The binder covered a largely helical surface of its target, a bacterial RelE/ParE family toxin from a type II toxin-antitoxin system. A helix bearing both acidic and hydrophobic side chains ran through the site, bordered by loops, strand residues and the amino terminus.

The target sequence was: MEFIEFSHFAKNLSLLGDDDEYLDLQLHLMERPESGAVIPGSGGLRKLRWAGSGRGKRGGLRLIYYYVTAEGQILLLHLYAKNEMEDLDSQMTRQLKQLVTEHLV

The starting binder was an antibody Fv with this sequence: VH: QVQLVQSGAEVKKTGSSVKVSCKASGYSVNDLIFHWVRQAPGQALEWMGHFVPLFGKAKYNDKFKGRVTLTVDRSMSTAYMELSSLRSEDTAMYYCKTVFNFIDYWGQGTMVTVSS VL: DIVMTQSPDSLAVSLGERATINCKSSQSLSGYVAGYNYLTWYQQKPGQPPKLLIYWASTRASGVPDRFSGSGSGTDFTLTISSLQAEDVAVYYCQNYSYRTNTFGQGTKVEIK

Computed backbone of the complex, before any changes:
Amino acid sequence: MEFIEFSHFAKNLSLLGDDDEYLDLQLHLMERPESGAVIPGSGGLRKLRWAGSGRGKRGGLRLIYYYVTAEGQILLLHLYAKNEMEDLDSQMTRQLKQLVTEHLV
Amino acid sequence: QVQLVQSGAEVKKTGSSVKVSCKASGYSVNDLIFHWVRQAPGQALEWMGHFVPLFGKAKYNDKFKGRVTLTVDRSMSTAYMELSSLRSEDTAMYYCKTVFNFIDYWGQGTMVTVSS
Amino acid sequence: DIVMTQSPDSLAVSLGERATINCKSSQSLSGYVAGYNYLTWYQQKPGQPPKLLIYWASTRASGVPDRFSGSGSGTDFTLTISSLQAEDVAVYYCQNYSYRTNTFGQGTKVEIK
């Protein structure tokens, strides 16, 4: 399993609080890579609701990722707080789909 | 389909060490987390620790006070559990286990018998 | 450390009747994935490795019969076998399964009355 951090995820990585919470997220995805719900019309982007440990800086996070089953890769595309964005808008969805497409080429 | 095949039963003397192997197949070892669980005869399951090959990190149950070492040989696709300074109460069935896509995969178990 | 306490230690139930096993944790098992609890149920028969029944407190593992169900949240959890079958005679374990801690309950032996 390989984790690939994209800019929208990397910019917001501190929302996870500490390195141990990020490790917990990675371990979760290693064991359950298909736990996030597929976003309709997104070409396979998945959304995972991440509550956090309660010890991090924020709870109520949303992770947008893509699982490349053939390669054993997790593309960490976006991380944001639920109060900033309830649903991914169509423009962001298109951007993230394009990033996935370019990665798979 | 992940498969875990463990090494054979061992009889050991008090004070020695044992190293149990767990060969994984059907999936890349970098994509797996290896848990080790033991069970003394007639007793409850006891988690010993896990090893994460991707990060080269282990976490241990403090009960073992540094007597357990978990490793993975990536080239052999094999996880190892080494338990040192064996005591009679270490007589148990030792299991390796991994989880992938909501499915648990368990090795067949390795009986370790410790006698003086 | 999280302590997992099961009750009862053993349980005798007539064929076709309901079996109920309780598991209590010393700390909340509400997990990082919102809406899920890091509570797992295992079935173990003599001479076999444990078999996963329920994960995330209430989600039945693939291939597990509908008569098995899990419920509860936080610190109090229940495994229910709605209609006990002969093949359900086993020891059942709850487990806190998280990325930082892993603790099994002491087990509950289920027998036919």

Binder residues are marked HC (heavy chain) or LC (light chain) and numbered sequentially along each chain, while unmarked residues belong to the target. All structures and binding effects were computed, and confirming them would take experiments. Each design was built on and compared with the baseline, the best design up to that point.

The first design combined HC Asn30Asp and HC Ile33Asp. HC Asn30 had only grazed target Met30, whereas HC Ile33 had rested against Leu27, Met30 and Glu31. The model indicated that the pair weakened the interface, and it was discarded. No reliable binding arrangement emerged, possibly because the added negative charge suited neither the hydrophobic patch nor the nearby glutamate.

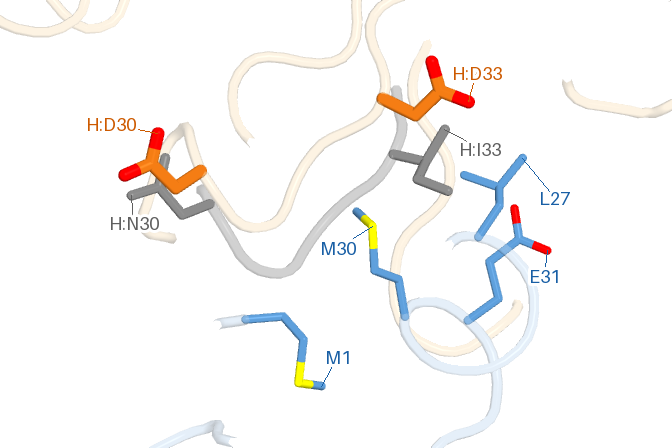
HC Ile33Asp and HC Asn30Asp near target Met1, Leu27, Met30 and Glu31, with old side chains gray, new ones orange and target residues blue. Here and below, any dashes link polar atoms that lie close in one sampled model; the text follows the consensus of the predictions, so the two can differ.

Next came LC Ala34Trp and LC Tyr55Asp. LC Ala34 had touched target Arg49 and shared a backbone hydrogen bond with it, while the framework residue LC Tyr55 had scarcely reached Arg32. The variant roughly kept its predicted affinity and was not adopted. LC Trp34 preserved the backbone bond, which needs no particular side chain, and LC Asp55 formed a salt bridge with Arg32, without evident net benefit.

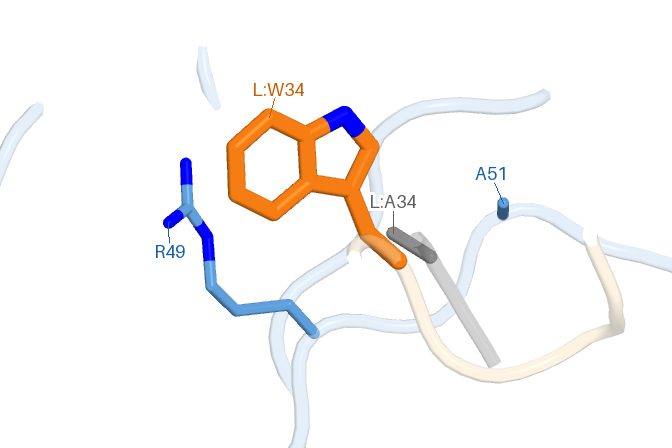
LC Ala34Trp beside target Arg49 and Ala51.

HC Val52Leu was paired with HC Asn101Met. The valine had contacted target Leu27 and Met30, and the asparagine had hydrogen-bonded to Glu34 and, backbone to backbone, to Glu31. When both substitutions were made, predicted binding went down sharply, so the baseline stood. The complex could not be modelled with confidence. Crowding by leucine and loss of the asparagine amide were both plausible causes.

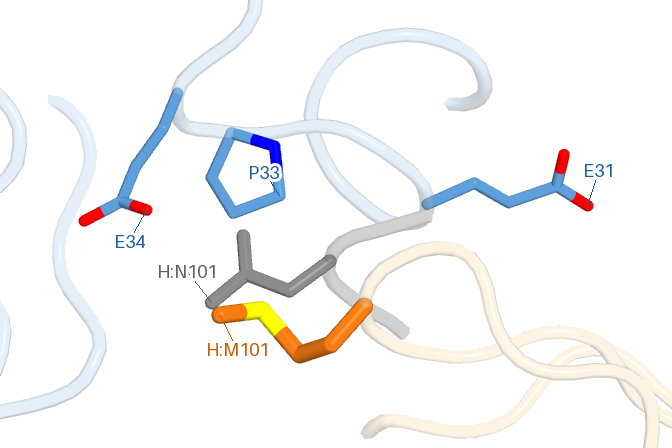
HC Asn101Met beside target Glu31, Pro33 and Glu34.

Another design joined HC Tyr27Phe, HC Ile33Val and LC Tyr32Trp. HC Tyr27 had brushed target Tyr67, and HC Ile33 had covered Leu27, Met30 and Glu31. LC Tyr32 had lain against Asp24, Trp50, Gly52 and Ser53, hydrogen-bonding to Asp24 and the Ala51 backbone. On balance, predicted binding was little affected, and the baseline remained. HC Phe27 lost contact, and HC Val33 reached only Met30. LC Trp32 gave up the Asp24 hydrogen bond but added Glu21, and LC Arg100 gained a salt bridge to Asp18. Small gains and losses may have cancelled.

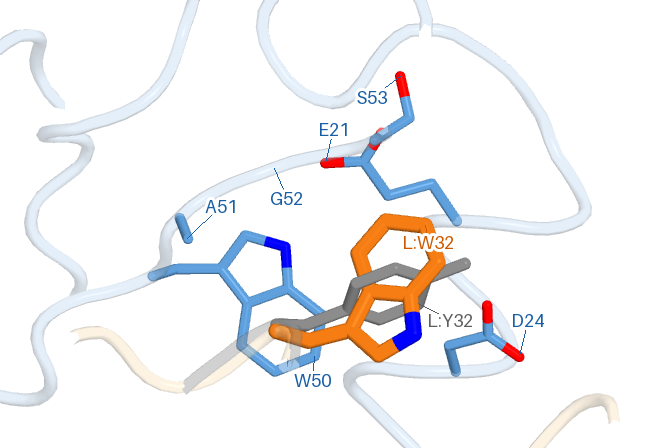
LC Tyr32Trp among target Glu21, Asp24, Trp50, Ala51, Gly52 and Ser53.

HC Asn30Ala and LC Tyr97Glu replaced, respectively, a marginal contact with target Met30 and a ring that hydrogen-bonded to Glu31. According to the model, the interface stayed about as strong, and neither was retained. Neither new residue held a steady contact, but LC Tyr99 gained a hydrogen bond to Arg32, which may have compensated.

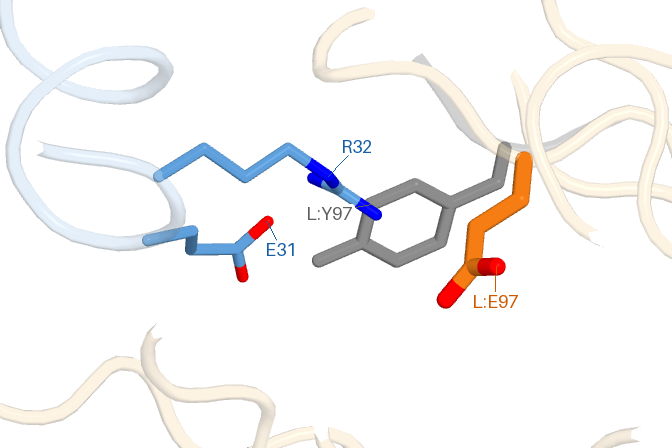
LC Tyr97Glu near target Glu31 and Arg32.

HC Phe55Lys was tried with LC Tyr99Phe. HC Phe55 had nestled against target Phe3, Leu23 and Gln26, while LC Tyr99 had covered Asp24, Leu27 and His28, hydrogen-bonding to the histidine. This variant lost predicted affinity and was set aside. Its placement on the target was uncertain, but a charge amid hydrophobic residues or the missing tyrosine hydroxyl could have been responsible.

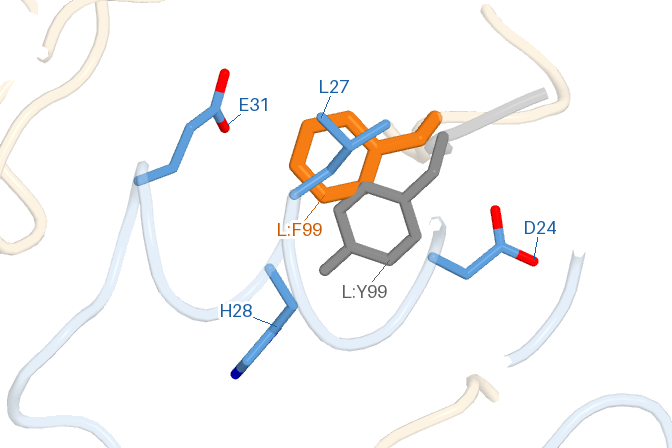
LC Tyr99Phe near target Asp24, Leu27, His28 and Glu31.

The following design carried HC Asp31Thr, HC Val99Leu and LC Ser98Thr. HC Asp31 had hydrogen-bonded to the backbone of target Met1, HC Val99 had touched Glu31, and LC Ser98 had lacked a steady partner. With these substitutions, predicted binding rose greatly, and the design became the baseline. HC Thr31 only skimmed Met1 and Met30, HC Leu99 still met Glu31, and LC Thr98 remained unengaged. Elsewhere, HC Asn101 settled against Glu34, LC Tyr99 hydrogen-bonded to Arg32, and LC Arg100 formed a salt bridge with Glu21. Better seating of the loops, or less negative charge facing an acidic surface, may have helped, but no single substitution could be credited.

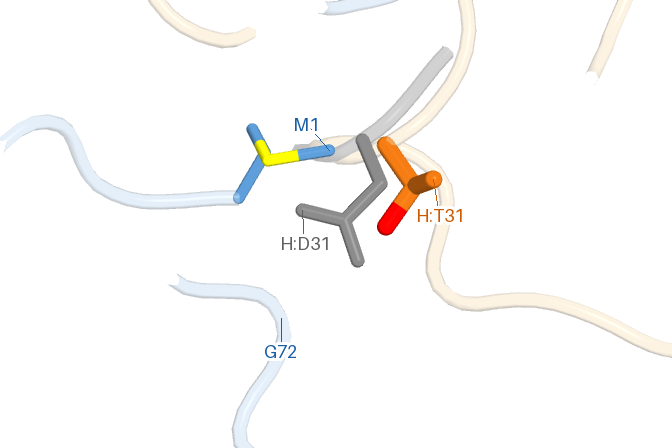
HC Asp31Thr near target Met1 and Gly72.

HC Leu54Asn and HC Phe55Leu altered neighbours in CDR-H2. The leucine had contacted target Met1, Phe3 and Met30, and the phenylalanine Phe3, Leu23, Gln26 and Leu27. The net prediction was much poorer binding, and both were rejected. HC Asn54 and HC Asn30 hydrogen-bonded to the Met1 backbone, but HC Leu55 hardly reached Leu23, and the salt bridge to Glu21 disappeared. The new polar bonds apparently could not replace broad hydrophobic coverage.

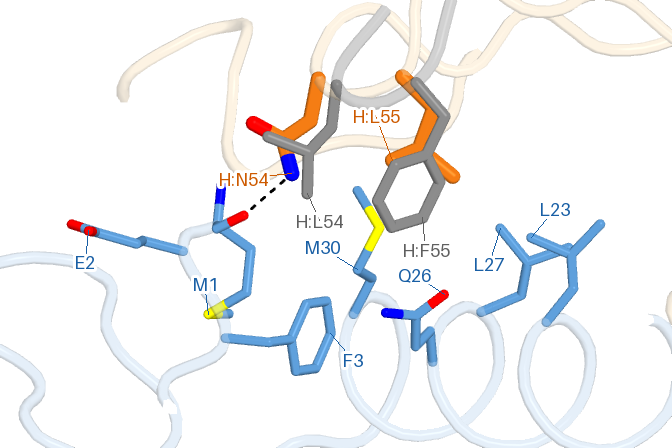
HC Leu54Asn and HC Phe55Leu facing target Met1, Phe3, Leu23, Gln26, Leu27 and Met30.

HC Phe55Arg replaced the same ring, while the accompanying LC Tyr99Gly removed a side chain that had touched target Leu27 and hydrogen-bonded to His28 and Arg32. The model reported a weaker interface, leaving the baseline unchanged. HC Arg55 contacted only Leu23, LC Gly99 held nothing steadily, and HC Val52 and HC Leu54 slipped off Met30 and Met1, respectively. Reduced hydrophobic packing was again a likely cause.

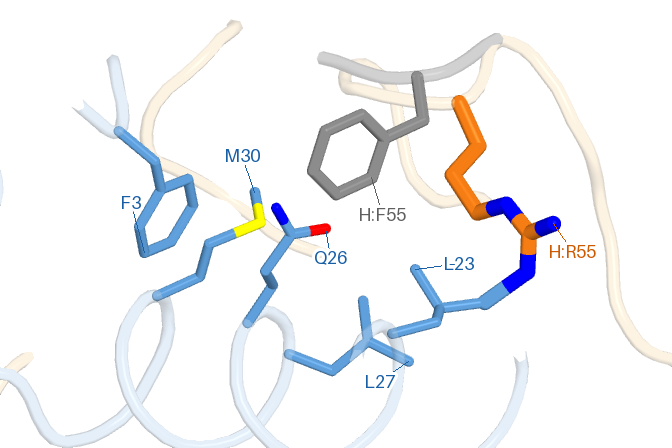
HC Phe55Arg facing target Phe3, Leu23, Gln26, Leu27 and Met30.

HC Asn101Asp was then combined with LC Tyr97Leu. Both old residues had hydrogen-bonded to target Glu31, and the asparagine had also touched Pro33 and bonded to Glu34. The variant suffered a large loss of predicted affinity and was dropped. No dependable structure was obtained. Placing an acid near Glu34 while taking a polar partner from Glu31 may have been too costly.

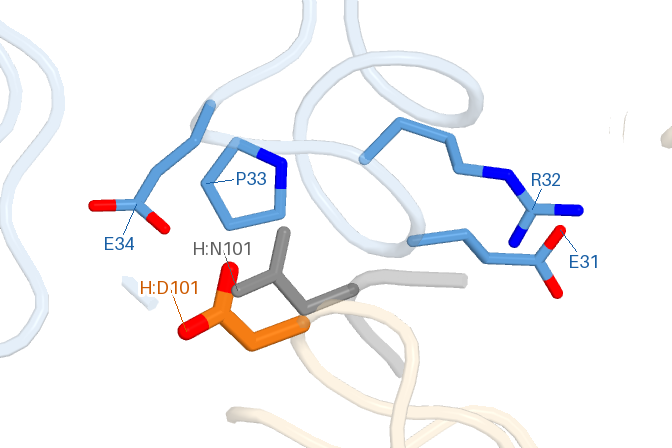
HC Asn101Asp beside target Glu31, Arg32, Pro33 and Glu34.

LC Tyr99Pro and LC Asn102Gln both lay in CDR-L3. The tyrosine had engaged target Leu27, His28 and Arg32, whereas the asparagine had made no lasting contact. When they were introduced, predicted binding went up, and both entered the baseline. LC Pro99 rested on Asp24, LC Gln102 stayed unengaged, and LC Tyr38 now lay against His28 and Arg32. Proline restricts the backbone and may have favored a suitable loop shape, although its effect was not separated from that of the glutamine.

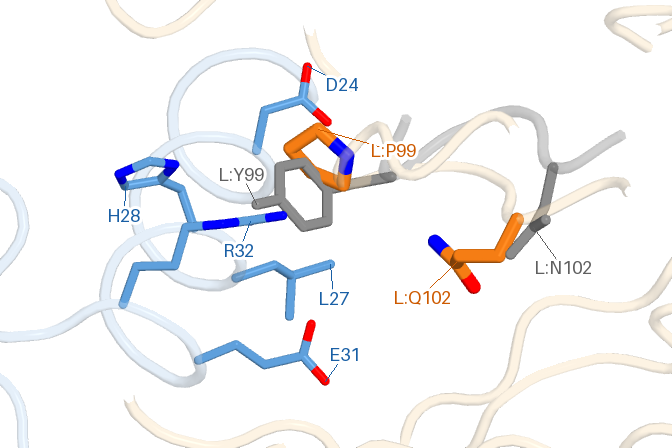
LC Tyr99Pro and LC Asn102Gln with target Asp24, Leu27, His28, Glu31 and Arg32.

LC Ala34Met and LC Pro99Met changed the residues facing target Arg49 and Asp24, respectively. The overall result was poorer predicted binding, so the baseline held. LC Met34 kept the backbone bond, LC Met99 spread over Asp24, Leu27 and His28, and LC Tyr36 also reached His28. These broader contacts did not explain the decline, though lost loop rigidity was one possibility.

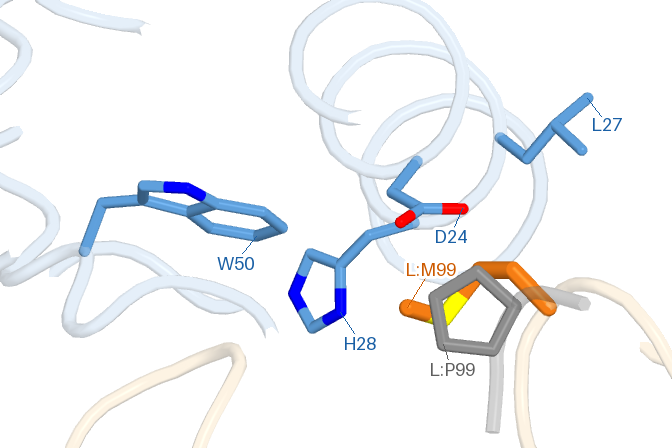
LC Pro99Met near target Asp24, Leu27, His28 and Trp50.

HC Thr31Asp, HC Leu99Val and LC Pro99Tyr restored starting residues. The threonine had touched target Met1, the leucine had grazed Glu31 and Arg32, and the proline had met Asp24. In the model, the reversions greatly weakened the interface, and they were not kept. HC Asp31 hydrogen-bonded to Met1, HC Val99 contacted Glu31, and LC Tyr99 hydrogen-bonded to Glu31, but other binder residues lost packing against Arg32 and Pro33. LC Thr98 and LC Gln102 were still present, so by themselves they seemed insufficient for the earlier gains.

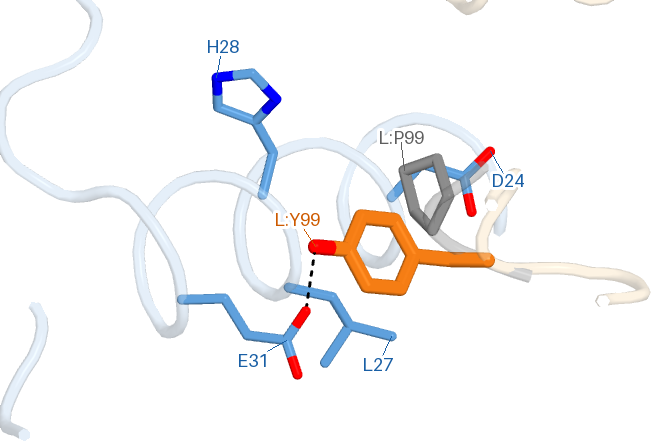
LC Pro99Tyr near target Asp24, Leu27, His28 and Glu31.

HC Asn101Asp returned, this time with LC Tyr38Asp. The asparagine had engaged target Glu31, Pro33 and Glu34, and the tyrosine had hydrogen-bonded to His28 and leaned on Arg32. The variant gained predicted affinity and became the baseline. HC Asp101 kept the backbone bond to Glu31 but sat near the like-charged Glu34, while LC Asp38 had no stable contact, so the contacts did not account for the gain. The earlier loss involving HC Asp101 probably depended on LC Tyr97Leu or on the surrounding sequence.

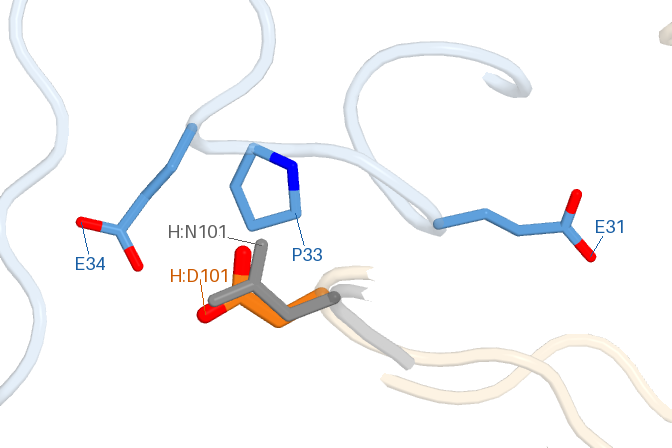
HC Asn101Asp beside target Glu31, Pro33 and Glu34.

LC Tyr97His and LC Pro99Arg replaced the ring that lay against and hydrogen-bonded to target Glu31, and the proline on Asp24. With both in place, predicted binding fell steeply, and the design was discarded. LC His97 kept the hydrogen bond without the packing, and LC Arg99 formed a salt bridge with Glu31 and bonded to the Leu27 backbone. However, LC Tyr32 no longer pressed on Asp24, nor LC Val33 on Trp50. Accommodating the new polar groups may have unsettled CDR-L1.

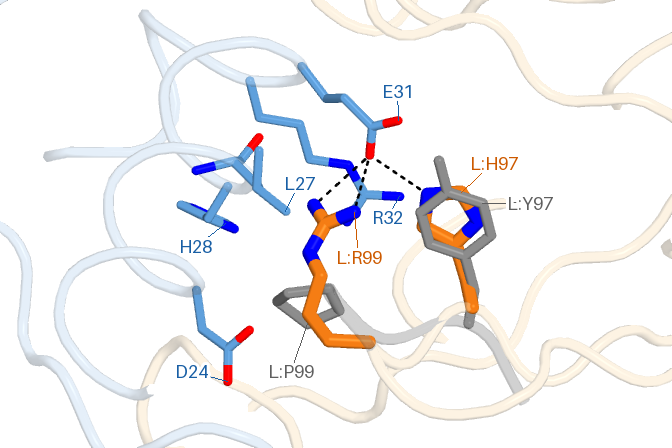
LC Pro99Arg and LC Tyr97His with target Asp24, Leu27, His28, Glu31 and Arg32.

HC Ile33Phe and HC Leu99Tyr introduced aromatic rings where isoleucine had contacted target Leu27, Met30 and Glu31, and leucine had contacted Glu31. The computed verdict was much poorer binding, and the baseline stayed. Both rings kept those partners, HC Tyr99 added Arg32, and further contacts appeared nearby. The contacts alone gave no explanation, but the rings may have been too bulky to fit against the helix without strain.

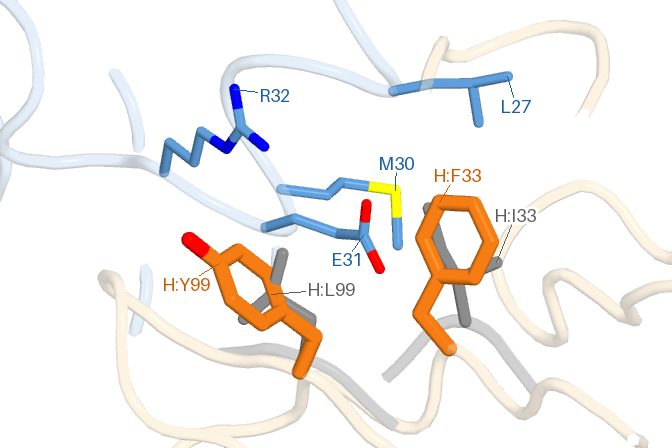
HC Ile33Phe and HC Leu99Tyr facing target Leu27, Met30, Glu31 and Arg32.

LC Ala34Asp was coupled with LC Trp56Lys. The alanine had paired with the backbone of target Arg49, and the CDR-L2 tryptophan had rested on Ser35. The model showed a far weaker interface, and neither was carried forward. LC Asp34 maintained the Arg49 contacts, whereas LC Lys56 found no steady partner. Loss of the large ring was a plausible cause, although a cost of partly burying aspartate could not be excluded.

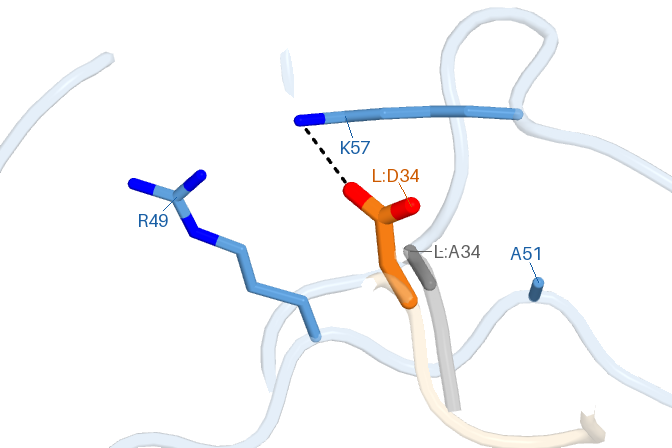
LC Ala34Asp near target Arg49, Ala51 and Lys57.

HC Leu99Val, HC Asp101Asn and LC Pro99Tyr formed another set of reversions. The leucine had touched target Glu31, the aspartate Glu31, Pro33 and Glu34, and the proline Asp24. This variant approximately kept its predicted affinity and did not displace the baseline. HC Val99 still met Glu31, HC Asn101 regained its hydrogen bond to Glu34, and LC Tyr99 covered Leu27 and His28 while bonding to Glu31. Unlike the earlier reversion design, this one contained HC Thr31 and LC Asp38, which suggested that one or both were valuable.

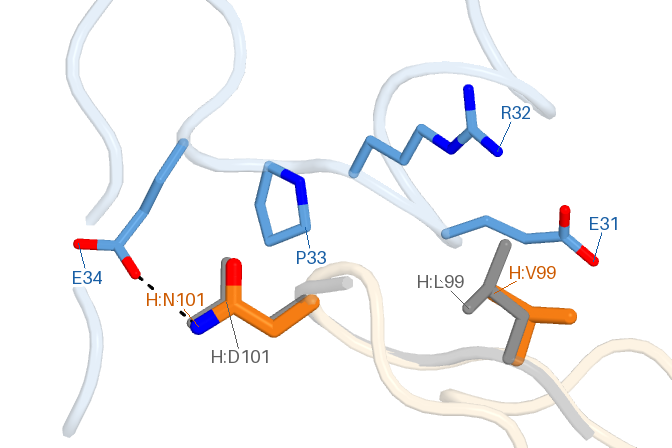
HC Asp101Asn and HC Leu99Val beside target Glu31, Arg32, Pro33 and Glu34.

The best design overall therefore carried HC Asp31Thr, HC Val99Leu and HC Asn101Asp, together with LC Tyr38Asp, LC Ser98Thr, LC Tyr99Pro and LC Asn102Gln. It was predicted to bind far better than the starting antibody, and its interface was modelled with confidence.

Its sequence was: VH: QVQLVQSGAEVKKTGSSVKVSCKASGYSVNTLIFHWVRQAPGQALEWMGHFVPLFGKAKYNDKFKGRVTLTVDRSMSTAYMELSSLRSEDTAMYYCKTLFDFIDYWGQGTMVTVSS VL: DIVMTQSPDSLAVSLGERATINCKSSQSLSGYVAGYNDLTWYQQKPGQPPKLLIYWASTRASGVPDRFSGSGSGTDFTLTISSLQAEDVAVYYCQNYTPRTQTFGQGTKVEIK

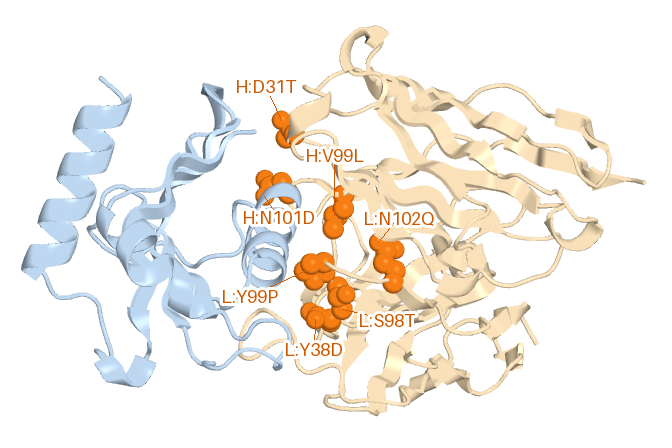
The whole final complex, with the target pale blue, the binder pale orange and side chains that differ from the start shown as orange spheres.

Taken together, the predictions favored hydrophobic coverage of target Phe3, Leu23, Leu27 and Met30, supplied by aliphatic side chains at HC 33, HC 52 and HC 54 and by phenylalanine at HC 55. Beside this patch, target Glu31 took hydrogen bonds from HC His35, LC Tyr97 and the backbone of HC 101, where either asparagine or aspartate could serve. LC Tyr32, LC Val33 and LC Ala34 held the stretch around target Trp50 through packing and backbone bonds, LC Arg100 supplied a positive charge for Glu21 and Asp24, and the rings of HC Phe102 and LC Trp56 met Ser35.

The favored combinations also had threonine at HC 31 and aspartate at LC 38. In that setting, leucine or valine at HC 99 and proline or tyrosine at LC 99 appeared in comparable designs. The predictions argued against charged or polar residues on the hydrophobic patch, aromatic bulk at HC 33 and HC 99 together, and trading established packing for extra hydrogen bonds or salt bridges. Because substitutions were always tried in groups, these preferences applied most securely to the combinations tested.